# An antibody interface on an ArnR1-like winged helix-turn-helix domain

The surface covered by the binder has two parts: a helical patch rich in small side chains, and a loop bearing positive charges. It belongs to an ArnR1-like winged helix-turn-helix domain-containing protein from Methanobrevibacter, and the binder is an antibody Fv. Every structure and every effect on binding described here is predicted by computation rather than measured.

Target sequence: MDEKEMYEILGYIKISPYRTETLKAINNELKMPSEIAKEINISTSQVSAALSDLKKKNLVICVNEEVRKGRLYKCTDLGKEILKKI

Starting heavy and light chains: VH: EVQLVESGGGLVQPGGSLRLSCAASGFTDSDIDMHWVRQAPGKGLEWVASIRPFESVTSYADSVKGRFTISADTSKNTAYLQMNSLRAEDTAVYYCARDAEYDPSSDSPDGYIAYWGQGTLVTVSS VL: DIQMTQSPSSLSASVGDRVTITCRASQSIDIDVAWYQQKPGKAPKLLIYSATSLQSGVPSRFSGSRSGTDFTLTISSLQPEDFATYYCQQSFLFYNEETFGQGTKVEIK

Structure prediction before any mutation:
Amino acid sequence: MDEKEMYEILGYIKISPYRTETLKAINNELKMPSEIAKEINISTSQVSAALSDLKKKNLVICVNEEVRKGRLYKCTDLGKEILKKI
Amino acid sequence: EVQLVESGGGLVQPGGSLRLSCAASGFTDSDIDMHWVRQAPGKGLEWVASIRPFESVTSYADSVKGRFTISADTSKNTAYLQMNSLRAEDTAVYYCARDAEYDPSSDSPDGYIAYWGQGTLVTVSS
Amino acid sequence: DIQMTQSPSSLSASVGDRVTITCRASQSIDIDVAWYQQKPGKAPKLLIYSATSLQSGVPSRFSGSRSGTDFTLTISSLQPEDFATYYCQQSFLFYNEETFGQGTKVEIK
């Protein structure tokens, strides 16, 4: 990934406390939206929206995409690079 | 105040189509499961379909797979049920329903329906 | 598919009676059961979630319990406003379908 793309992603993340805190809460683990919501003390719907935003930027993946309930998320390699910089 | 308002029910012939709508209000920017649950006259509750709106993850009862499609317009906070190839056994009151939001202070889990509309009647008859 | 077998299909009881309604899941579903009350011409109302947790605003005479795959709704002292049909529902985590029991109609004598 080139330097311009990295800068744009960092800006996209830093402008949103929900995106930032959601990414930090996942860290190197595998978590459900409800677990993240409990850790960062916001609603599950806010976490779920942040996860959708992060997923569009390829910072997280859902490991069980066909599941409606109990969706599990982890950081991608790119997401881990972003974590180091925030 | 949370409200769910169904519309689009009516009388339709077998083989016909109908589209139901469920407008949700009193929620802010919510990625929460929405459901259609039906009840035939004098019968019990039957789950029909569910959607997680932001990722458009859907699920269907076997009795409606291939005929019904659930969808959502997140900008309007509205869910839809497109019903095709309707049969007499699809005659029911169709309820729109929505899960409760997880509240960190109560530590209650997701995945249970807490809000219901008043229902819209679909009658499939010659 | 997960089936929820509810019994009895109907019962009659007097005000003040203890009423129990049971629901058996066809497989393990952990505690992922909800109970609903439905009065004639009305939408269902959530009573119990997670097998035993009382929904806010629901009278304390309602309670839920679990023994393996057997789930029970209890009304400790039946009141006239408890005339209704009751449904259990599985909402098993990681399972995309929802399943309701057949319902139990409670009639007040």

Numbering runs sequentially along each chain. Binder residues are marked heavy or light, and all others belong to the target. At the start, the heavy chain lies across the helical patch, from Ala37 to Lys55, while both chains meet the loop around Arg68 and Lys69. Each variant is made from the running best and compared with it.

## The heavy and light CDR3 loops

The first variant changes heavy tyrosine 102 to glutamine, and predicted binding is diminished. The tyrosine, in heavy CDR3, rests against Ala37 and Lys38. Glutamine leaves both and instead hydrogen-bonds to Thr44, while heavy Asp29 gains contact with Ser45. The new polar bond apparently does not repay the loss of a broad ring against the helix.

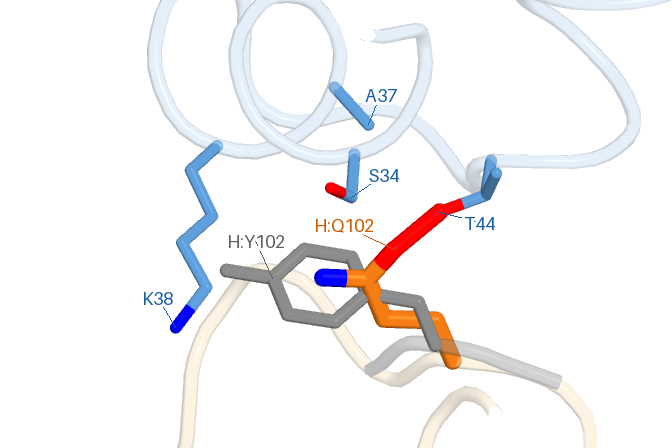
Heavy tyrosine 102 to glutamine near Ala37, Lys38 and Thr44, with the old side chain gray, the new one orange and target residues blue. The close-ups each come from a single predicted structure, whose polar contacts are dashed; the description keeps to bonds found in a majority of the models.

Changing light glutamate 98 to aspartate renders the binder neither more nor less potent in the prediction. The shorter acid keeps the salt bridges from light CDR3 to Arg68 and Lys69. A backbone hydrogen bond to Lys69 is lost at light Ser91 and gained at heavy Gly111. Either acid seems adequate in this setting, and the running best stands.

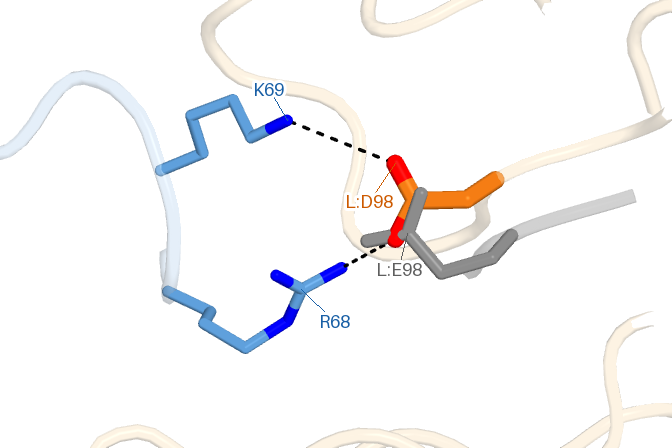
Light glutamate 98 to aspartate, with target Arg68 and Lys69.

For heavy tyrosine 102 to methionine, the computed verdict is, in a word, worse. Methionine gives up the contacts with Ala37 and Lys38 and only grazes Thr44. Gains elsewhere, including a hydrogen bond from light Ser91 to Lys69, do not compensate. Hydrophobicity alone therefore seems a poor substitute for the shape of the ring.

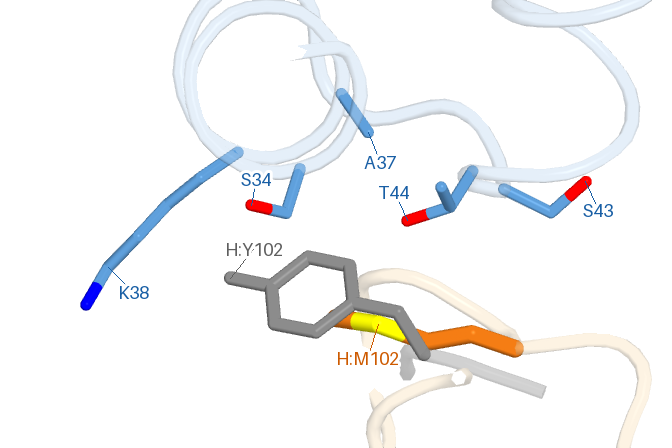
Heavy tyrosine 102 to methionine, with target Ala37, Lys38, Ser43 and Thr44.

## The heavy CDR1 and CDR2 loops

Heavy histidine 35 to alanine reads as a probable large loss in predicted affinity. The histidine, in heavy CDR1, has only marginal contact with Arg68, yet the variant cannot be placed reliably on the target. So faint a contact does not explain the result. The histidine may instead support the surrounding binder loops.

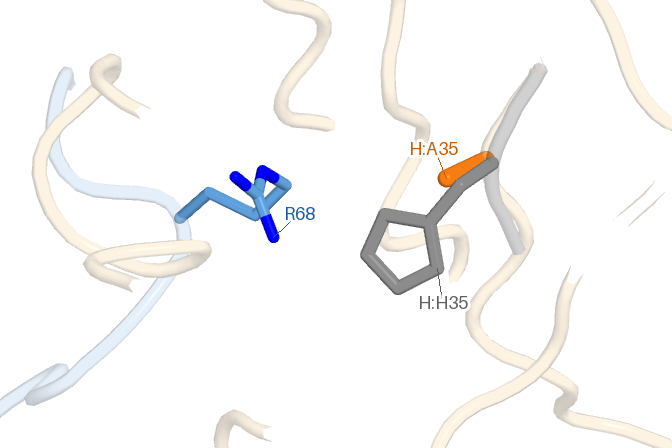
Heavy histidine 35 to alanine near target Arg68, with the variant laid onto the earlier design's pose.

Carrying heavy aspartate 31 to methionine, the modelled complex appears more stable than the running best. The aspartate hydrogen-bonds to Ser48, whereas methionine merely brushes Ser45. Around it, the backbone of heavy Ser30 now bonds to Ser45, heavy Ile32 meets Thr44, and heavy Arg52 bonds to Ser48. Heavy Glu55 loses its salt bridge to Lys55 but also escapes the like charge of Glu65. The benefit plausibly comes from this resettling more than from methionine's own contact, and the change is carried forward.

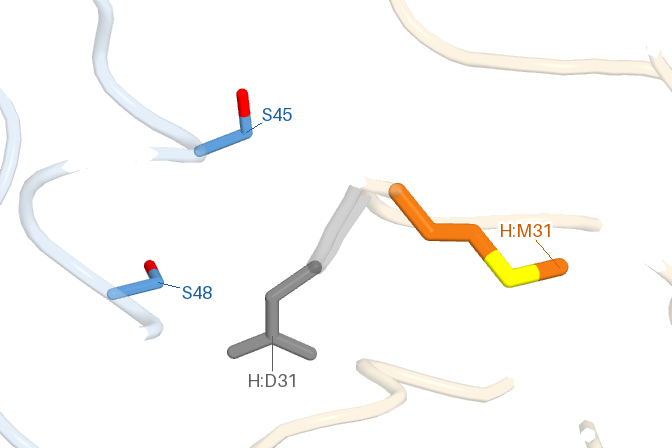
Heavy aspartate 31 to methionine, with target Ser45 and Ser48.

With heavy serine 50 to glutamate, predicted binding comes out far weaker than for the running best. The small serine of heavy CDR2 lies directly against Arg68. An acid might seem a natural partner for that arginine, but no dependable arrangement of the complex emerges. Glutamate may be too large for a site already served by heavy Asp33 and light Glu98.

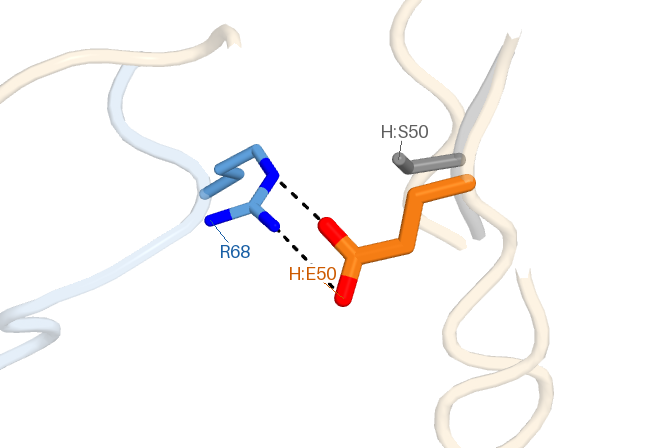
Heavy serine 50 to glutamate, with target Arg68.

## The basic loop and the helical patch

When light serine 91 is changed to arginine, predicted binding is diminished. The serine, in light CDR3, hydrogen-bonds to Lys69 through its backbone. Arginine loses that bond and brings a positive charge close to both Arg68 and Lys69. Repulsion is the likely cost, and a new backbone bond from light Tyr95 to Lys69 does not offset it.

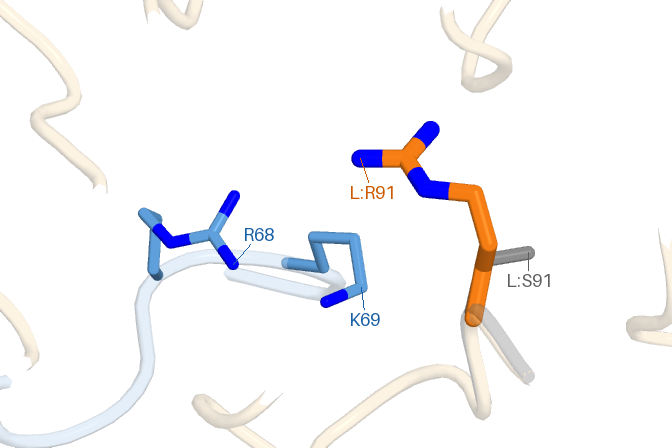
Light serine 91 to arginine, with target Arg68 and Lys69.

Together, heavy aspartate 110 to histidine and light phenylalanine 94 to glutamate render the binder far less potent in the prediction. Beforehand, heavy Asp110 hydrogen-bonds to Thr44, and light Phe94 lies against Gly70 while pairing backbone to backbone with Lys69. Afterwards, the position of the binder is uncertain. Both parts of the interface are altered at once, so the loss cannot be assigned to either change.

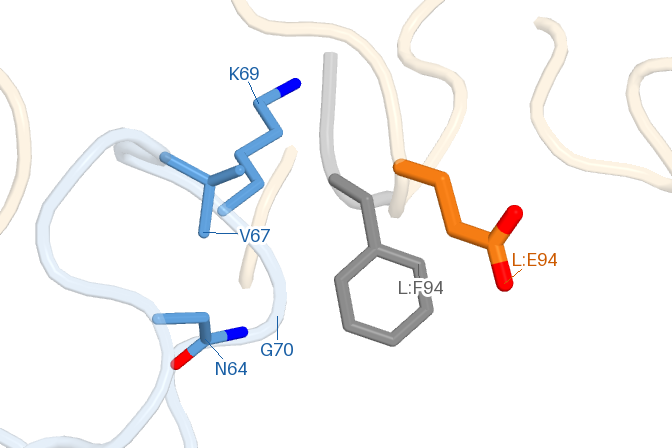
Light phenylalanine 94 to glutamate, with target Val67, Lys69 and Gly70.

Heavy tyrosine 102 to glycine is best summarized as worse for predicted binding. With no side chain, the position leaves Ala37 and Lys38 and scarcely reaches Ser43. Other contacts shift, with heavy Glu55 exchanging its hydrogen bond to Ser48 for one to Tyr73. Glutamine, methionine and glycine all forfeit the same helical contact, which suggests that this is what makes tyrosine valuable.

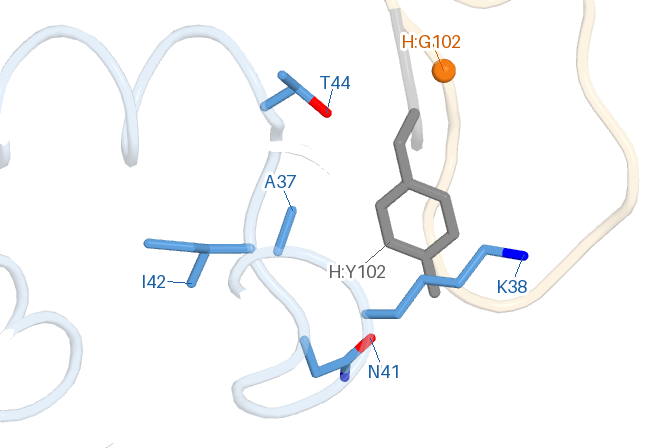
Heavy tyrosine 102 to glycine, with target Ala37, Lys38 and Thr44.

The prediction for light asparagine 96 to tyrosine points to a large loss in affinity. The asparagine hydrogen-bonds to the backbone of Glu66 and Arg68, and its own backbone also bonds to Arg68. Tyrosine keeps none of these bonds and retains only slight contact with Arg68. A compact amide seems to fit the exposed loop backbone as a bulky ring cannot, and a new salt bridge from heavy Glu55 to Arg71 brings no rescue.

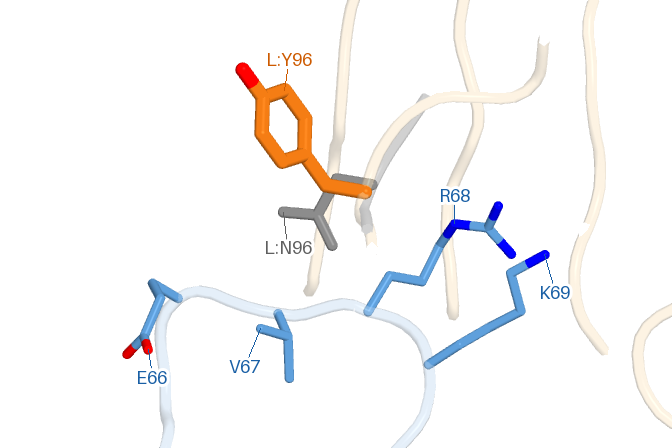
Light asparagine 96 to tyrosine, with target Glu66, Val67, Arg68 and Lys69.

## Around target Arg68 and Lys69

Carrying heavy arginine 52 to tyrosine, the modelled complex appears far less stable than the running best. This CDR2 arginine spans the two parts of the site, hydrogen-bonding to Ser48 and lying against Arg68. Tyrosine removes a positive charge near Arg71, which might be expected to help, but the variant finds no convincing placement. The reach and flexibility of arginine probably outweigh that repulsion.

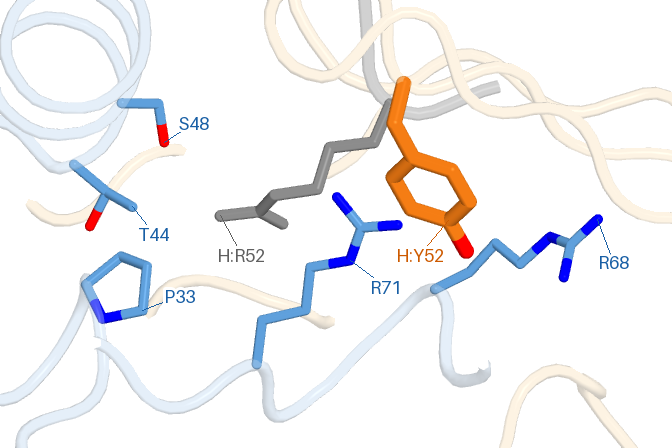
Heavy arginine 52 to tyrosine, with target Ser48, Arg68 and Arg71.

With heavy serine 59 to threonine and light serine 91 to tyrosine, predicted binding comes out stronger than for the running best. Heavy Ser59, in CDR2, by now hardly contacts Arg68, whereas threonine presses against it and forms a hydrogen bond. Light Tyr91 keeps the backbone bond to Lys69 without the charge that arginine introduced. Heavy Arg52 shifts its bond from Ser48 to the Arg68 backbone, and heavy Glu55 engages Arg71 and Tyr73. Both changes are carried forward, although their contributions cannot be separated.

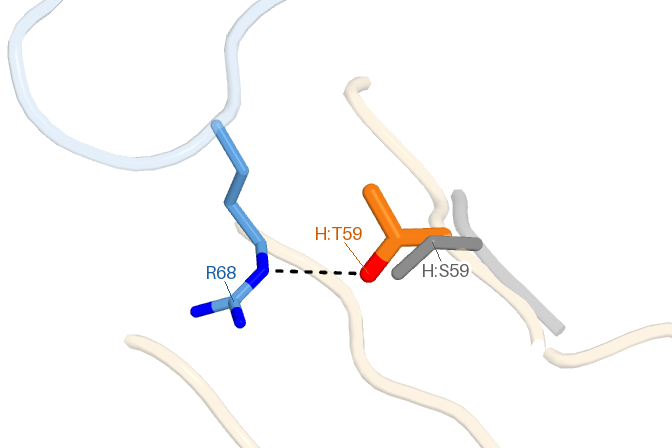
Heavy serine 59 to threonine, with target Arg68.

Heavy arginine 52 to tyrosine is tried on this new background, and predicted binding is greatly diminished. Here the arginine lies against Arg68 and bonds to its backbone, while the tyrosine variant again has no trustworthy bound structure. The preference for arginine thus seems not to rest on the Ser48 bond alone.

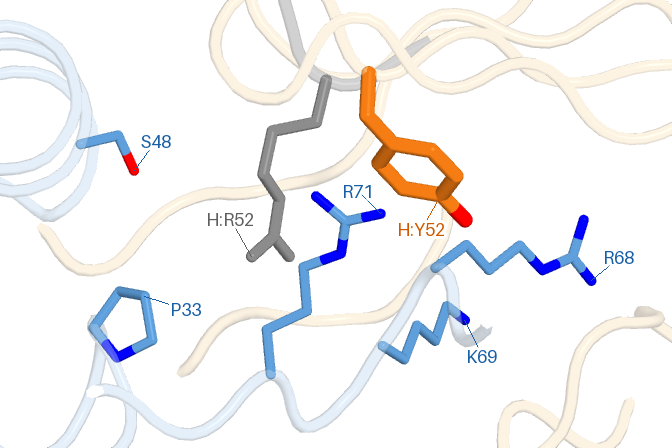
Heavy arginine 52 to tyrosine, with target Ser48, Arg68, Lys69 and Arg71.

Light glutamate 98 to aspartate, also revisited, renders the binder less potent in the prediction. The salt bridges to Arg68 and Lys69 persist, but heavy Glu55 loses its links to Arg71 and Tyr73. Since the same change was neutral earlier, its cost appears to depend on the surrounding interface. The contacts of the acid itself do not explain the difference.

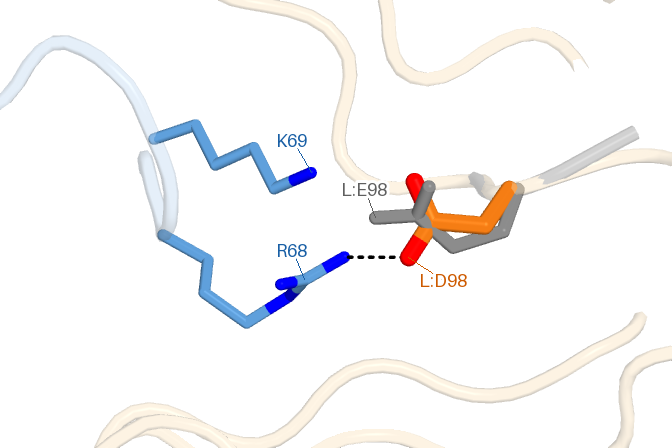
Light glutamate 98 to aspartate, with target Arg68 and Lys69.

## Target Thr44, Ser45 and Arg68

For heavy glutamate 101 to aspartate, the one-word summary of the prediction is better. The glutamate, in heavy CDR3, hydrogen-bonds to the side chain and backbone of Ser45. Aspartate keeps these bonds, fits against Ser45 and also bonds to the backbone of Thr44. The shorter acid plausibly suits the start of this helix, where backbone amides tend to be free. Heavy Arg52 returns from the Arg68 backbone to Ser48, and although heavy Phe54 and heavy Glu55 lose polar links to Ser52 and Arg71, the change is carried forward.

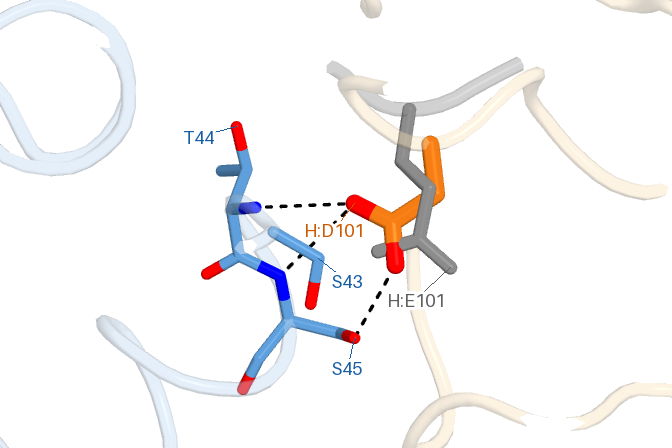
Heavy glutamate 101 to aspartate, with target Ser43, Thr44 and Ser45.

Heavy aspartate 33 to glutamate probably brings a large loss in affinity, according to the prediction. Both acids form a salt bridge from heavy CDR1 to Arg68, and glutamate adds close contact with it. However, heavy Ser30 loses its hold on Ser45, while heavy Asp29 forms new bonds to Ser43 and Ser45. The longer side chain may displace the binder loop, though these exchanges hardly account for the size of the loss.

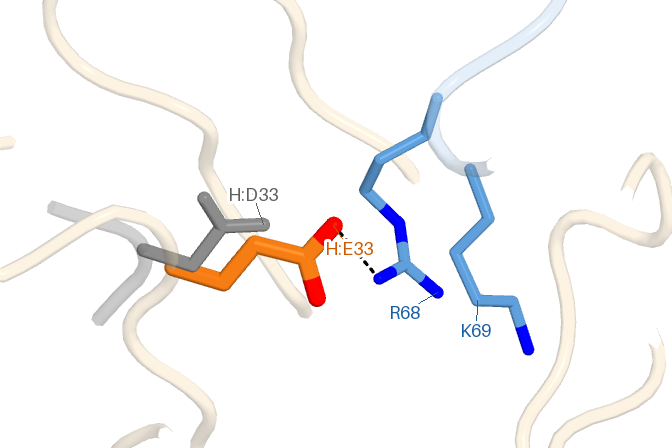
Heavy aspartate 33 to glutamate, with target Arg68 and Lys69.

Carrying heavy arginine 52 to tyrosine on the current background, the modelled complex appears far less stable than the running best. The arginine once more links Ser48 with Arg68, and with tyrosine the binding mode remains unresolved. The agreement across backgrounds suggests that a rigid ring is poorly suited to this junction.

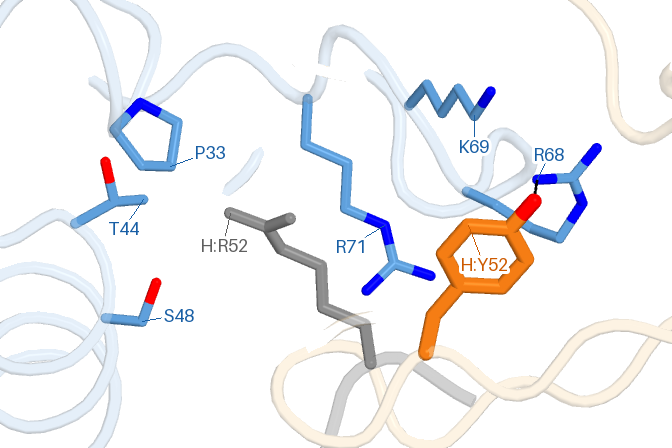
Heavy arginine 52 to tyrosine, with target Thr44, Ser48, Arg68 and Arg71.

## The resulting interface

The overall best design combines heavy aspartate 31 to methionine, heavy serine 59 to threonine, heavy glutamate 101 to aspartate and light serine 91 to tyrosine. Its predicted binding is far better than that of the starting design, and its interface is modelled with confidence.

Final heavy and light chains: VH: EVQLVESGGGLVQPGGSLRLSCAASGFTDSMIDMHWVRQAPGKGLEWVASIRPFESVTTYADSVKGRFTISADTSKNTAYLQMNSLRAEDTAVYYCARDADYDPSSDSPDGYIAYWGQGTLVTVSS VL: DIQMTQSPSSLSASVGDRVTITCRASQSIDIDVAWYQQKPGKAPKLLIYSATSLQSGVPSRFSGSRSGTDFTLTISSLQPEDFATYYCQQYFLFYNEETFGQGTKVEIK

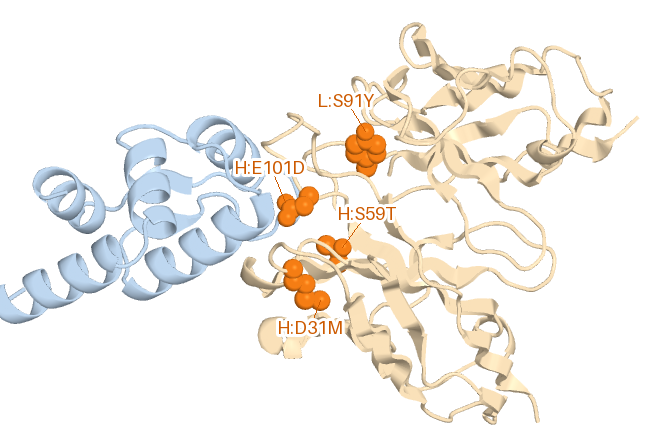
The whole final complex, with the target pale blue, the binder pale orange and side chains that differ from the start as orange spheres.

On the basic loop, the predictions favor enclosing Arg68 and Lys69 with acids of suitable length: aspartate at heavy 33 and glutamate at light 98. They favor a compact amide at light 96 to bond to the loop backbone, a small residue at heavy 50, and arginine at heavy 52 to reach between Arg68 and Ser48. Threonine at heavy 59 and tyrosine at light 91 are supported only as a pair, as is the retention of heavy Asp110 and light Phe94.

On the helical patch, they favor a short acid at heavy 101 for Thr44 and Ser45, tyrosine at heavy 102 against Ala37 and Lys38, and methionine over aspartate at heavy 31. They argue against positive charge at light 91, longer or bulkier side chains at heavy 33, heavy 50 and light 96, and tyrosine at heavy 52. They also caution against trimming heavy His35, however little of the target it touches.